# A nanobody against a TfoX/Sxy family protein

The target is a TfoX/Sxy family protein from Quadrisphaera.

Target sequence: MAPVPADASDERRAQRRLGQELLDEVAADLAALPGSSRRRMFGCEGLFTAGRVVAFVDGDGALVVKLPPDRASDLVAEGTATRVRMGRSPAREWVAVPRAGAADELRPLWAELVRASYDHVSSGAPRPS

Starting nanobody, numbered sequentially along the chain: QVQLVESGGGSVQPGESLRLSCQASGRISSLNVMAWYRQAPGKQRELVARINRVGFPFYGDSAWGRFTISRDNTRNTVYLQMTSLNVEDTAVYYCNGIDYRDGYRENAEDYWGRGTQVTVSS

Backbone model:
């Protein structure tokens, strides 16, 4: 009789833990950036700048970052990321990058995107006139 | 609708190579990602490799350095070239394609082939 596979919640927790480990590695390389800090959110440890979210890992282990809308759209179109709904704001800036691949290949991509999110969040949103 | 059909599986000895193919039909231009997964008896299905629409590949830990994924959009086909096979590579290999639709994961459509058996034994 074939073994029974593990249930989906165990798999999701494992994927989330692996995603958190990769974000922790990338965030450590960015620790010298002005205003950067680590804080708990949504049951994970996210990266913040000046109290604003830069990056975190979702329940599936995917990296969530905030990017300029045109860049977010390009990543979705090419199949690198999917869109994420964040709160009440339009979710055109937020994307999730799945942890599909070896950590050594994902690390440069995640580092680039976390840095891009840091830069975008640090520059702030346009102010109403 | 997209249908995915795998081929190229079979029995080989350790150290040998195999090339898997996955032919997609229907509206292939809507697939943002194509991938190979595998499931060995008693194990969870795991990602082997994925390739996005512009040809950037990502590899799972078990495949890195030994397997190559590629995509031929003119033939609507994704390939997995496997080298240096060992008994731990014995599994059913599944082709997967994902249409992101409006870009949100909850609205994405996953397509799966029926799988092709790869058996590595001495």
């Amino acid at each position: 009789m074939a073994p029974v596979p593990a249930d989906a919640s165990d798999e999701r927790r494992a994927q989330r833990r692996l995603g958190q480990e990769l974000l922790d590695e990338v965030a450590a390389d960015l620790a010298a950036l002005p205003g950067s800090s680590r804080r708990r959110m949504f049951g994970c440890e996210g990266l913040f700048t000046a109290g604003r979210v830069v990056a975190f890992v979702d329940g599936d282990g995917a990296l969530v970052v905030k990017l300029p809308p045109d860049r977010a759209s390009d990543l979705v179109a090419e199949g690198t990321a999917t869109r994420v709904r964040m709160g009440r704001s339009p979710a055109r800036e937020w994307v999730a990058v799945p942890r599909a691949g070896a950590a050594d290949e994902l690390r440069p991509l995640w580092a680039e995107l976390v840095r891009a999110s840091y830069d975008h969040v640090s520059s702030g949103a346009p102010r109403p006139s | 609708q997209v249908q995915l059909v795998e081929s190229g599986g079979g029995s080989v000895q350790p150290g040998e190579s195999l090339r898997l193919s996955c032919q997609a039909s229907g509206r292939i231009s809507s697939l943002n990602v194509m991938a190979w997964y595998r499931q060995a008896p008693g194990k969870q299905r795991e990602l082997v490799a994925r390739i996005n629409r512009v040809g950037f590949p990502f590899y799972g830990d078990s495949a890195w350095g030994r397997f190559t994924i590629s995509r031929d959009n003119t033939r609507n086909t994704v390939y997995l070239q496997m080298t240096s096979l060992n008994v731990e590579d014995t599994a059913v290999y599944y082709c997967n394609g994902i249409d992101y639709r409006d870009g949100y994961r909850e609205n994405a459509e996953d397509y799966w082939g029926r799988g092709t058996q790869v058996t590595v034994s001495s």

All structures and outcomes here are computed predictions rather than measurements.

## The three CDR loops

Problem: Binder Val33 in CDR1 rests on target Gly79, while Tyr100 in CDR3 touches target Gly79 and Thr82 and hydrogen-bonds to the Gly79 backbone. Does Val33Pro/Tyr100His bind more or less avidly than the starting design?

Solution: Far less avidly, in the prediction, and with no reliable pose. Proline may distort CDR1, and histidine may cover the target less well. The starting design remains the template, the best design so far.

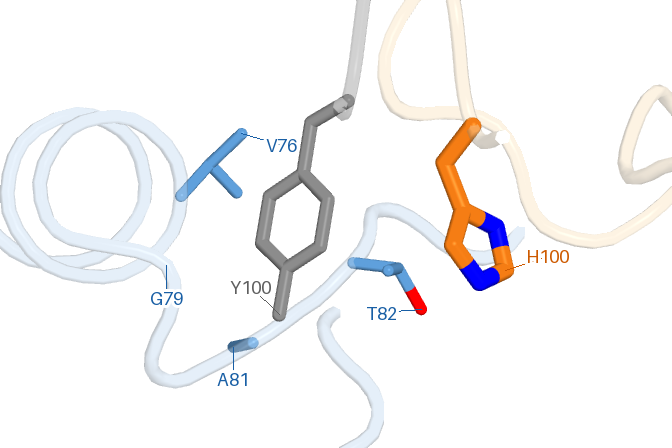
Tyr100His, with the old side chain gray, the new one orange, and target Val76, Gly79, Ala81 and Thr82 blue. Here and below, any dashes link polar atoms that lie close in one sampled model; the text follows the consensus of the predictions, so the two can differ.

Problem: Binder Arg53 in CDR2 touches target Glu78 and pairs with its backbone; Tyr104 in CDR3 lies along target Arg83, Val84 and Arg85. Does Arg53Lys/Tyr104Arg bind more tightly than the template?

Solution: No; predicted binding is much weaker, and the pose is uncertain. An arginine placed beside two target arginines plausibly meets repulsion.

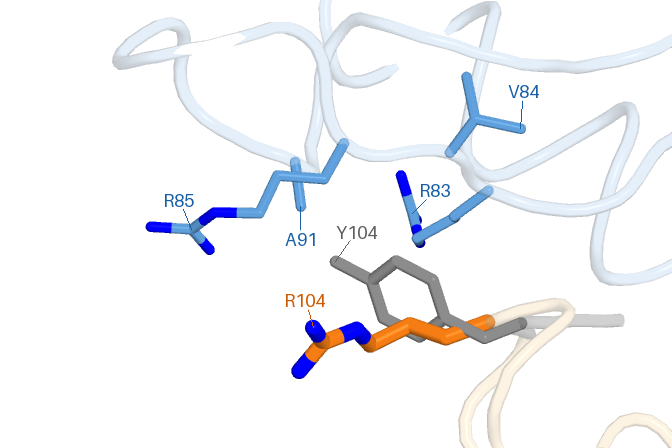
Tyr104Arg beside target Arg83, Val84 and Arg85.

Problem: Binder Phe58 in CDR2 contacts target Leu106 and Leu109, and Tyr104 covers target Arg83 to Arg85. How does Phe58Tyr/Tyr104Asn look for binding?

Solution: Poor; modelled binding deteriorates sharply, leaving no trustworthy contacts. Either a hydroxyl near the leucines or the loss of the ring at 104 could be responsible.

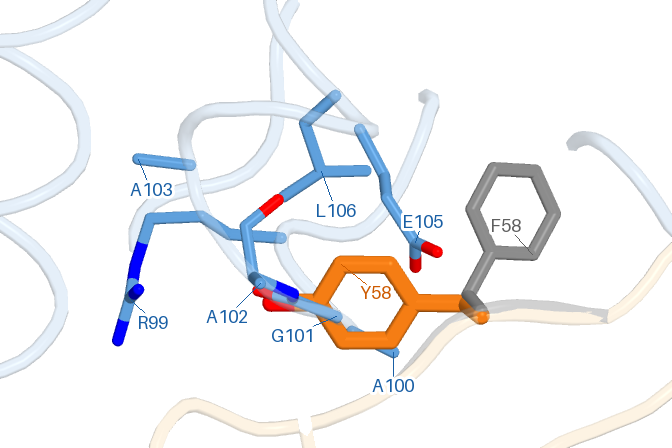
Phe58Tyr, overlaid on the template's pose, near target Ala100, Glu105 and Leu106.

Problem: In CDR2, binder Asn52 sits against target Glu78 and Gly79, hydrogen-bonding to Thr80 and the Glu78 backbone. The backbone of binder Tyr59 bonds to target Ala102 and Glu105. What's the verdict on Asn52Lys/Tyr59His?

Solution: Unfavorable: far weaker predicted binding, with no settled pose. A long lysine probably cannot reproduce the short amide's hydrogen bonds.

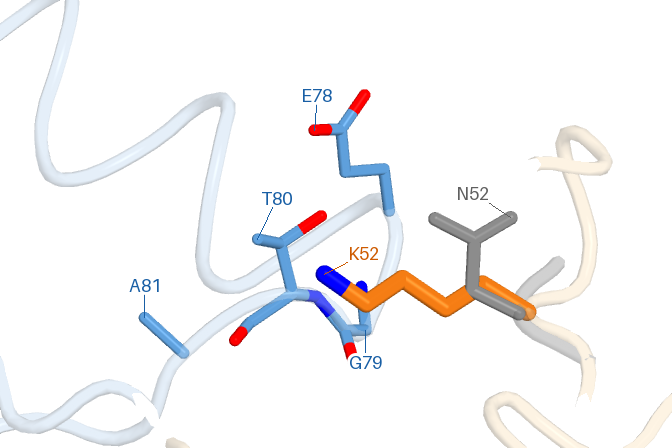
Asn52Lys, overlaid on the template's pose, beside target Glu78, Gly79 and Thr80.

## Around target Gly79 and Arg83

Problem: Binder Tyr100 hydrogen-bonds to target Gly79, whereas Asp110, also in CDR3, has no steady contact. Does Tyr100Phe/Asp110Leu bind more or less avidly?

Solution: More avidly, as computed, and it becomes the template. Phe100 gives up the hydrogen bond but touches target Val76 as well as Gly79 and Thr82, suggesting that this patch suits a nonpolar ring. Leu110 makes no lasting contact, though it may help indirectly.

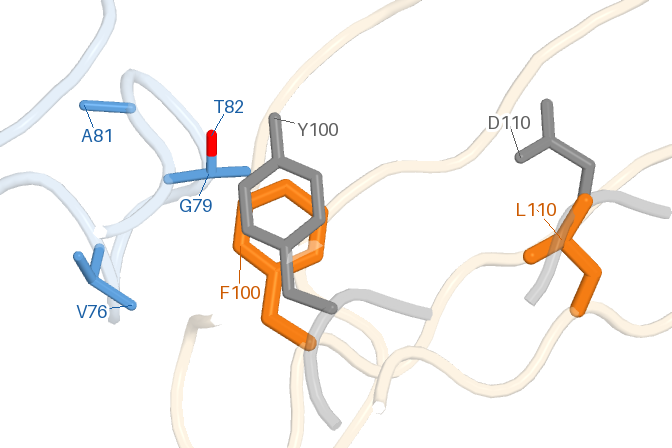
Tyr100Phe/Asp110Leu with target Val76, Gly79 and Thr82.

Problem: Binder Val54 in CDR2 leans on target Glu78, and the backbone of Asp102 in CDR3 bonds to target Arg83. Does Val54Ile/Asp102Thr bind more tightly?

Solution: No; expected binding is much weaker, and the binder cannot be placed reliably. The old contacts do not readily explain so large a loss.

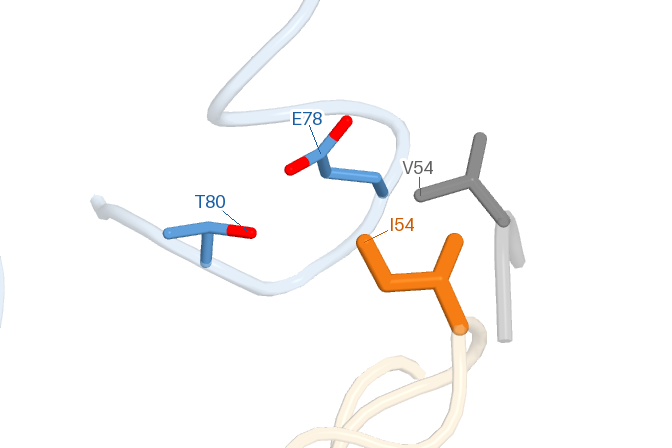
Val54Ile beside target Glu78 and Thr80.

Problem: Binder Asn32 in CDR1 bonds to the backbones of target Val76 and Ala77, and Tyr104 spans target Arg83 to Arg85. How does Asn32His/Tyr104Trp look?

Solution: Promising: predicted binding improves, and both mutations join the template. His32 trades those bonds for contact with target Gly79. Trp104 covers the same residues as tyrosine, and its broader ring may suit the arginines better, although either mutation could carry the gain. Elsewhere, binder Leu47 and Arg50 replace Phe58 against target Ala100.

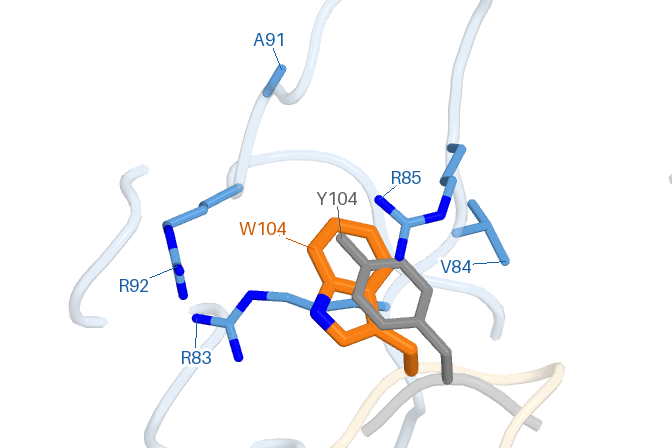
Tyr104Trp beside target Arg83, Val84, Arg85 and Arg92.

Problem: Binder His32 touches target Gly79, and Phe100 covers target Val76, Gly79, Ala81 and Thr82. What's the verdict on His32Asn/Phe100Ile?

Solution: Unfavorable: much weaker computed binding, without a dependable pose. Asn32 is tolerated in earlier templates, so suspicion falls on swapping a flat ring for a branched chain.

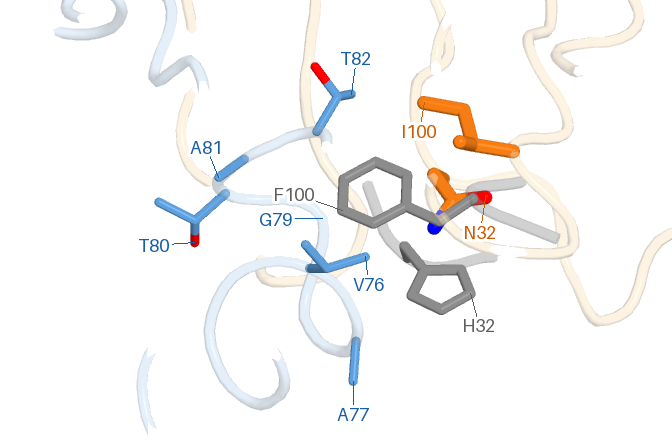
His32Asn/Phe100Ile with target Val76, Ala77, Gly79 and Thr82.

Problem: Binder Val33 touches target Gly79. Arg105 in CDR3 forms salt bridges with target Asp58 and Asp60, lies against Thr82, Val84 and Ala96, and pairs backbones with Arg83. Does Val33Ile/Arg105Leu bind more or less avidly?

Solution: Far less avidly, by prediction, with the pose unresolved. Leucine cannot form salt bridges, a likely cost, and isoleucine may add crowding.

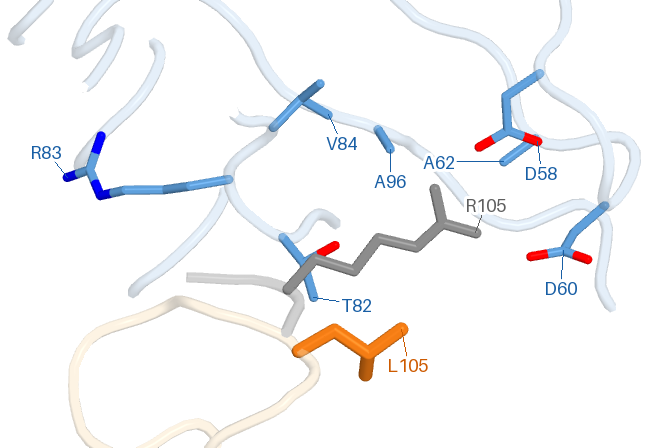
Arg105Leu near target Asp58, Asp60, Thr82 and Val84.

Problem: Binder His32 and Phe100 both meet target Gly79, with Phe100 extending to target Val76, Ala81 and Thr82. Does His32Asn/Phe100Pro bind more tightly?

Solution: No; modelled binding is far weaker, and no clear pose emerges. Proline, like isoleucine, probably misses the aromatic contact, and it may also bend CDR3.

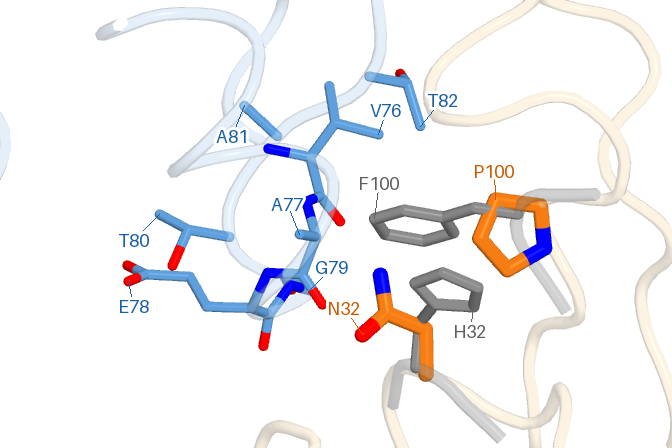
His32Asn/Phe100Pro, overlaid on the template's pose, near target Val76, Gly79 and Thr82.

## CDR2 and its neighbors

Problem: Binder Arg50 in CDR2 rests on target Ala100, while Arg105 bridges to target Asp58 and Asp60. How does Arg50Leu/Arg105Leu look?

Solution: Poor; predicted binding deteriorates greatly. Leu50 still reaches target Ala100, but Leu105 keeps only target Thr82, and binder Phe100 leaves target Val76. Both variants carrying Leu105 fare badly, which points to the lost charge and reach without proving it.

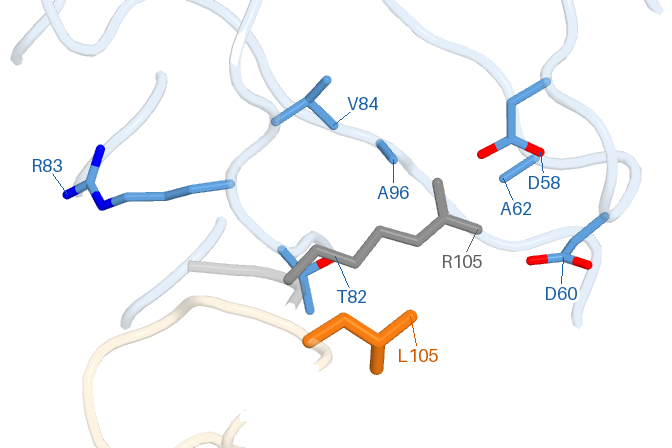
Arg105Leu with target Asp58, Asp60, Thr82 and Ala96.

Problem: Binder His32 contacts target Gly79, and binder Arg50 contacts target Ala100. What's the verdict on His32Tyr/Arg50Glu?

Solution: Unfavorable: expected binding is much weaker, with no credible pose. Added bulk at 32 or reversed charge at 50 could each be the cause.

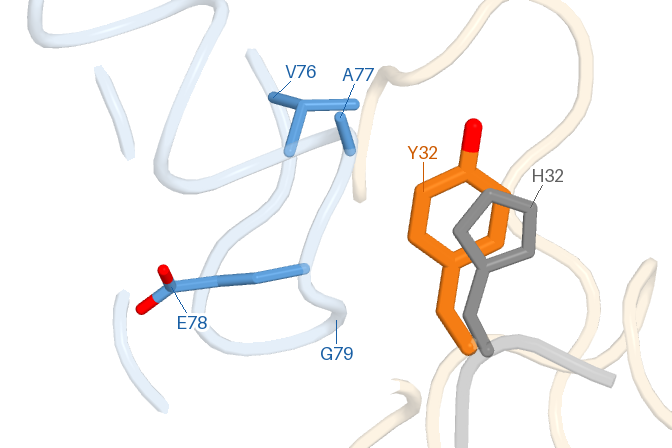
His32Tyr, overlaid on the template's pose, beside target Val76 to Gly79.

Problem: Binder Asn52 hydrogen-bonds to target Glu78 and Thr80, and Phe100 covers the patch around target Val76 and Thr82. Does Asn52Tyr/Phe100Tyr bind more or less avidly?

Solution: Far less avidly in the model, which leaves the placement uncertain. Like lysine, tyrosine may be too large to replace Asn52, and the restored hydroxyl at 100 may also cost something.

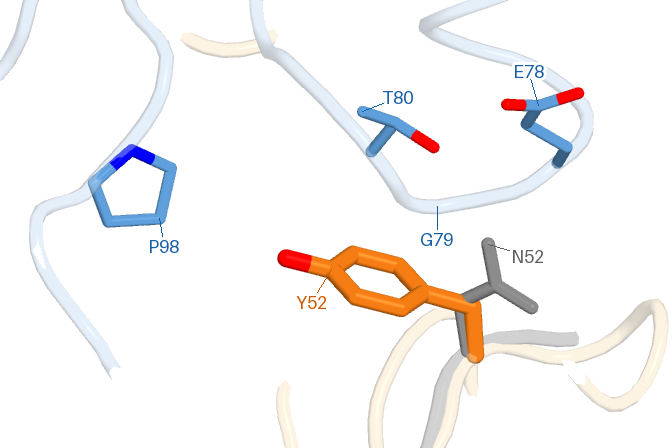
Asn52Tyr, overlaid on the template's pose, near target Glu78, Gly79, Thr80 and Pro98.

## The target helix around Leu106

Problem: In CDR2, binder Phe56 has no steady contact, while Phe58 lies on target Glu105, Leu106 and Leu109. Does Phe56Arg/Phe58Ile bind more tightly?

Solution: Yes, it is predicted to bind more tightly and becomes the template. Ile58 keeps target Leu106, Arg56 just grazes target Leu109 and Glu112, and framework Asp61 gains contact with target Ala102. Arginine may complement the acidic helix, or the smaller isoleucine may let the binder settle closer.

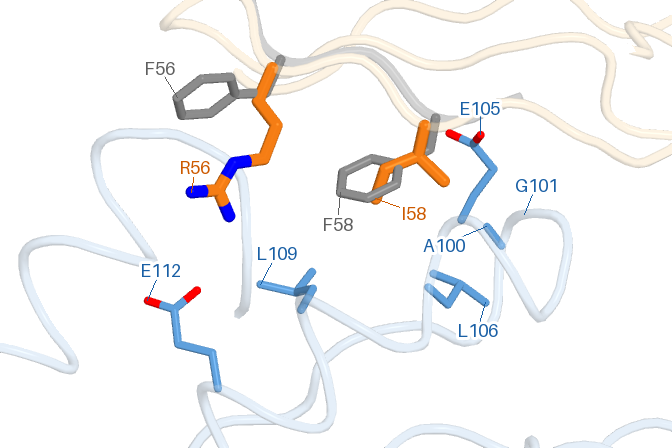
Phe56Arg/Phe58Ile with target Glu105, Leu106, Leu109 and Glu112.

Problem: Binder Ile58 touches target Leu106; Tyr59 rests on target Glu105 and bonds through its backbone to that residue and Ala102. How does Ile58Glu/Tyr59Arg look?

Solution: Poor; computed binding falls steeply, and the pose shifts. Glu58 moves to target Pro98, while Arg59 forms a salt bridge with target Glu11 and meets Gln15 and Arg99. Binder His32, Val33 and Leu47 lose contacts, so the new bridge apparently cannot repay the displacement.

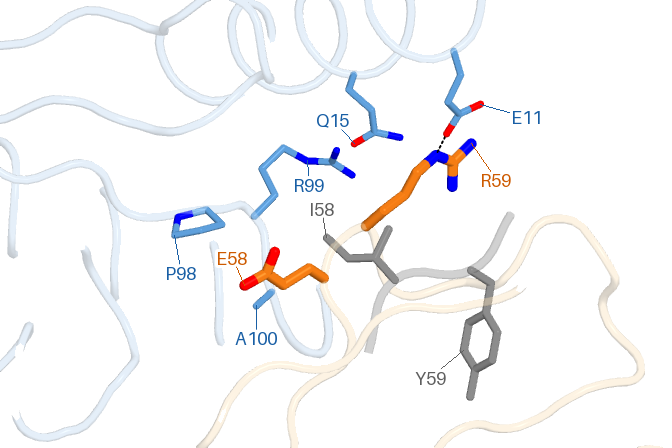
Ile58Glu/Tyr59Arg, with the template overlaid on the variant's pose, near target Glu11, Gln15, Pro98 and Arg99.

Problem: Binder Tyr59 engages target Ala102 and Glu105, and Phe100 covers target Val76, Gly79 and Thr82. What's the verdict on Tyr59Arg/Phe100Tyr?

Solution: Unfavorable: far weaker predicted binding, again in a shifted pose. Arg59 only brushes target Ala100 and Gly101, and binder Tyr100 retains just target Thr82. Since both Arg59 variants move, the Tyr59 ring may help hold the binder in register.

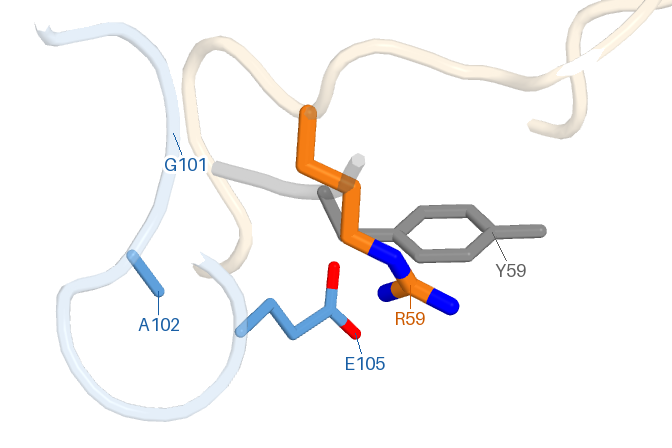
Tyr59Arg near target Gly101, Ala102 and Glu105.

## The whole interface

The best design combines Asn32His/Phe56Arg/Phe58Ile/Tyr100Phe/Tyr104Trp/Asp110Leu. It has a confidently modelled interface and is predicted to bind far better than the starting nanobody.

Final sequence: QVQLVESGGGSVQPGESLRLSCQASGRISSLHVMAWYRQAPGKQRELVARINRVGRPIYGDSAWGRFTISRDNTRNTVYLQMTSLNVEDTAVYYCNGIDFRDGWRENAELYWGRGTQVTVSS

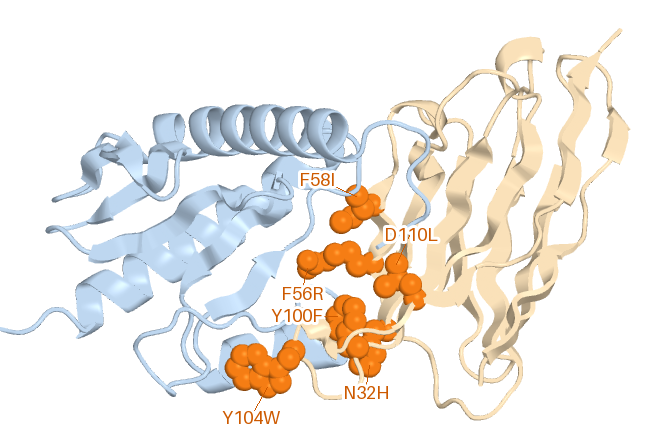
The final complex, with the target pale blue, the binder pale orange, and side chains that differ from the start as orange spheres.

Because mutations come in pairs, preferences at single positions are inferences. In CDR3, the predictions favor a nonpolar aromatic ring at 100 against target Val76, Gly79 and Thr82, a broad aromatic at 104 along target Arg83 to Arg85, and arginine at 105 reaching target Asp58. In CDR1, they favor histidine at 32 and valine at 33 beside target Gly79. In CDR2, they favor arginine at 50, a short hydrogen-bonding amide at 52, and tyrosine at 59, with arginine at 56 and a compact hydrophobic residue at 58 facing the target helix.

The predictions disfavor variants that enlarge binder position 52, remove the aromatic ring at 100 or 104, neutralize 105, or put an acid at 50 or 58 or an arginine at 59.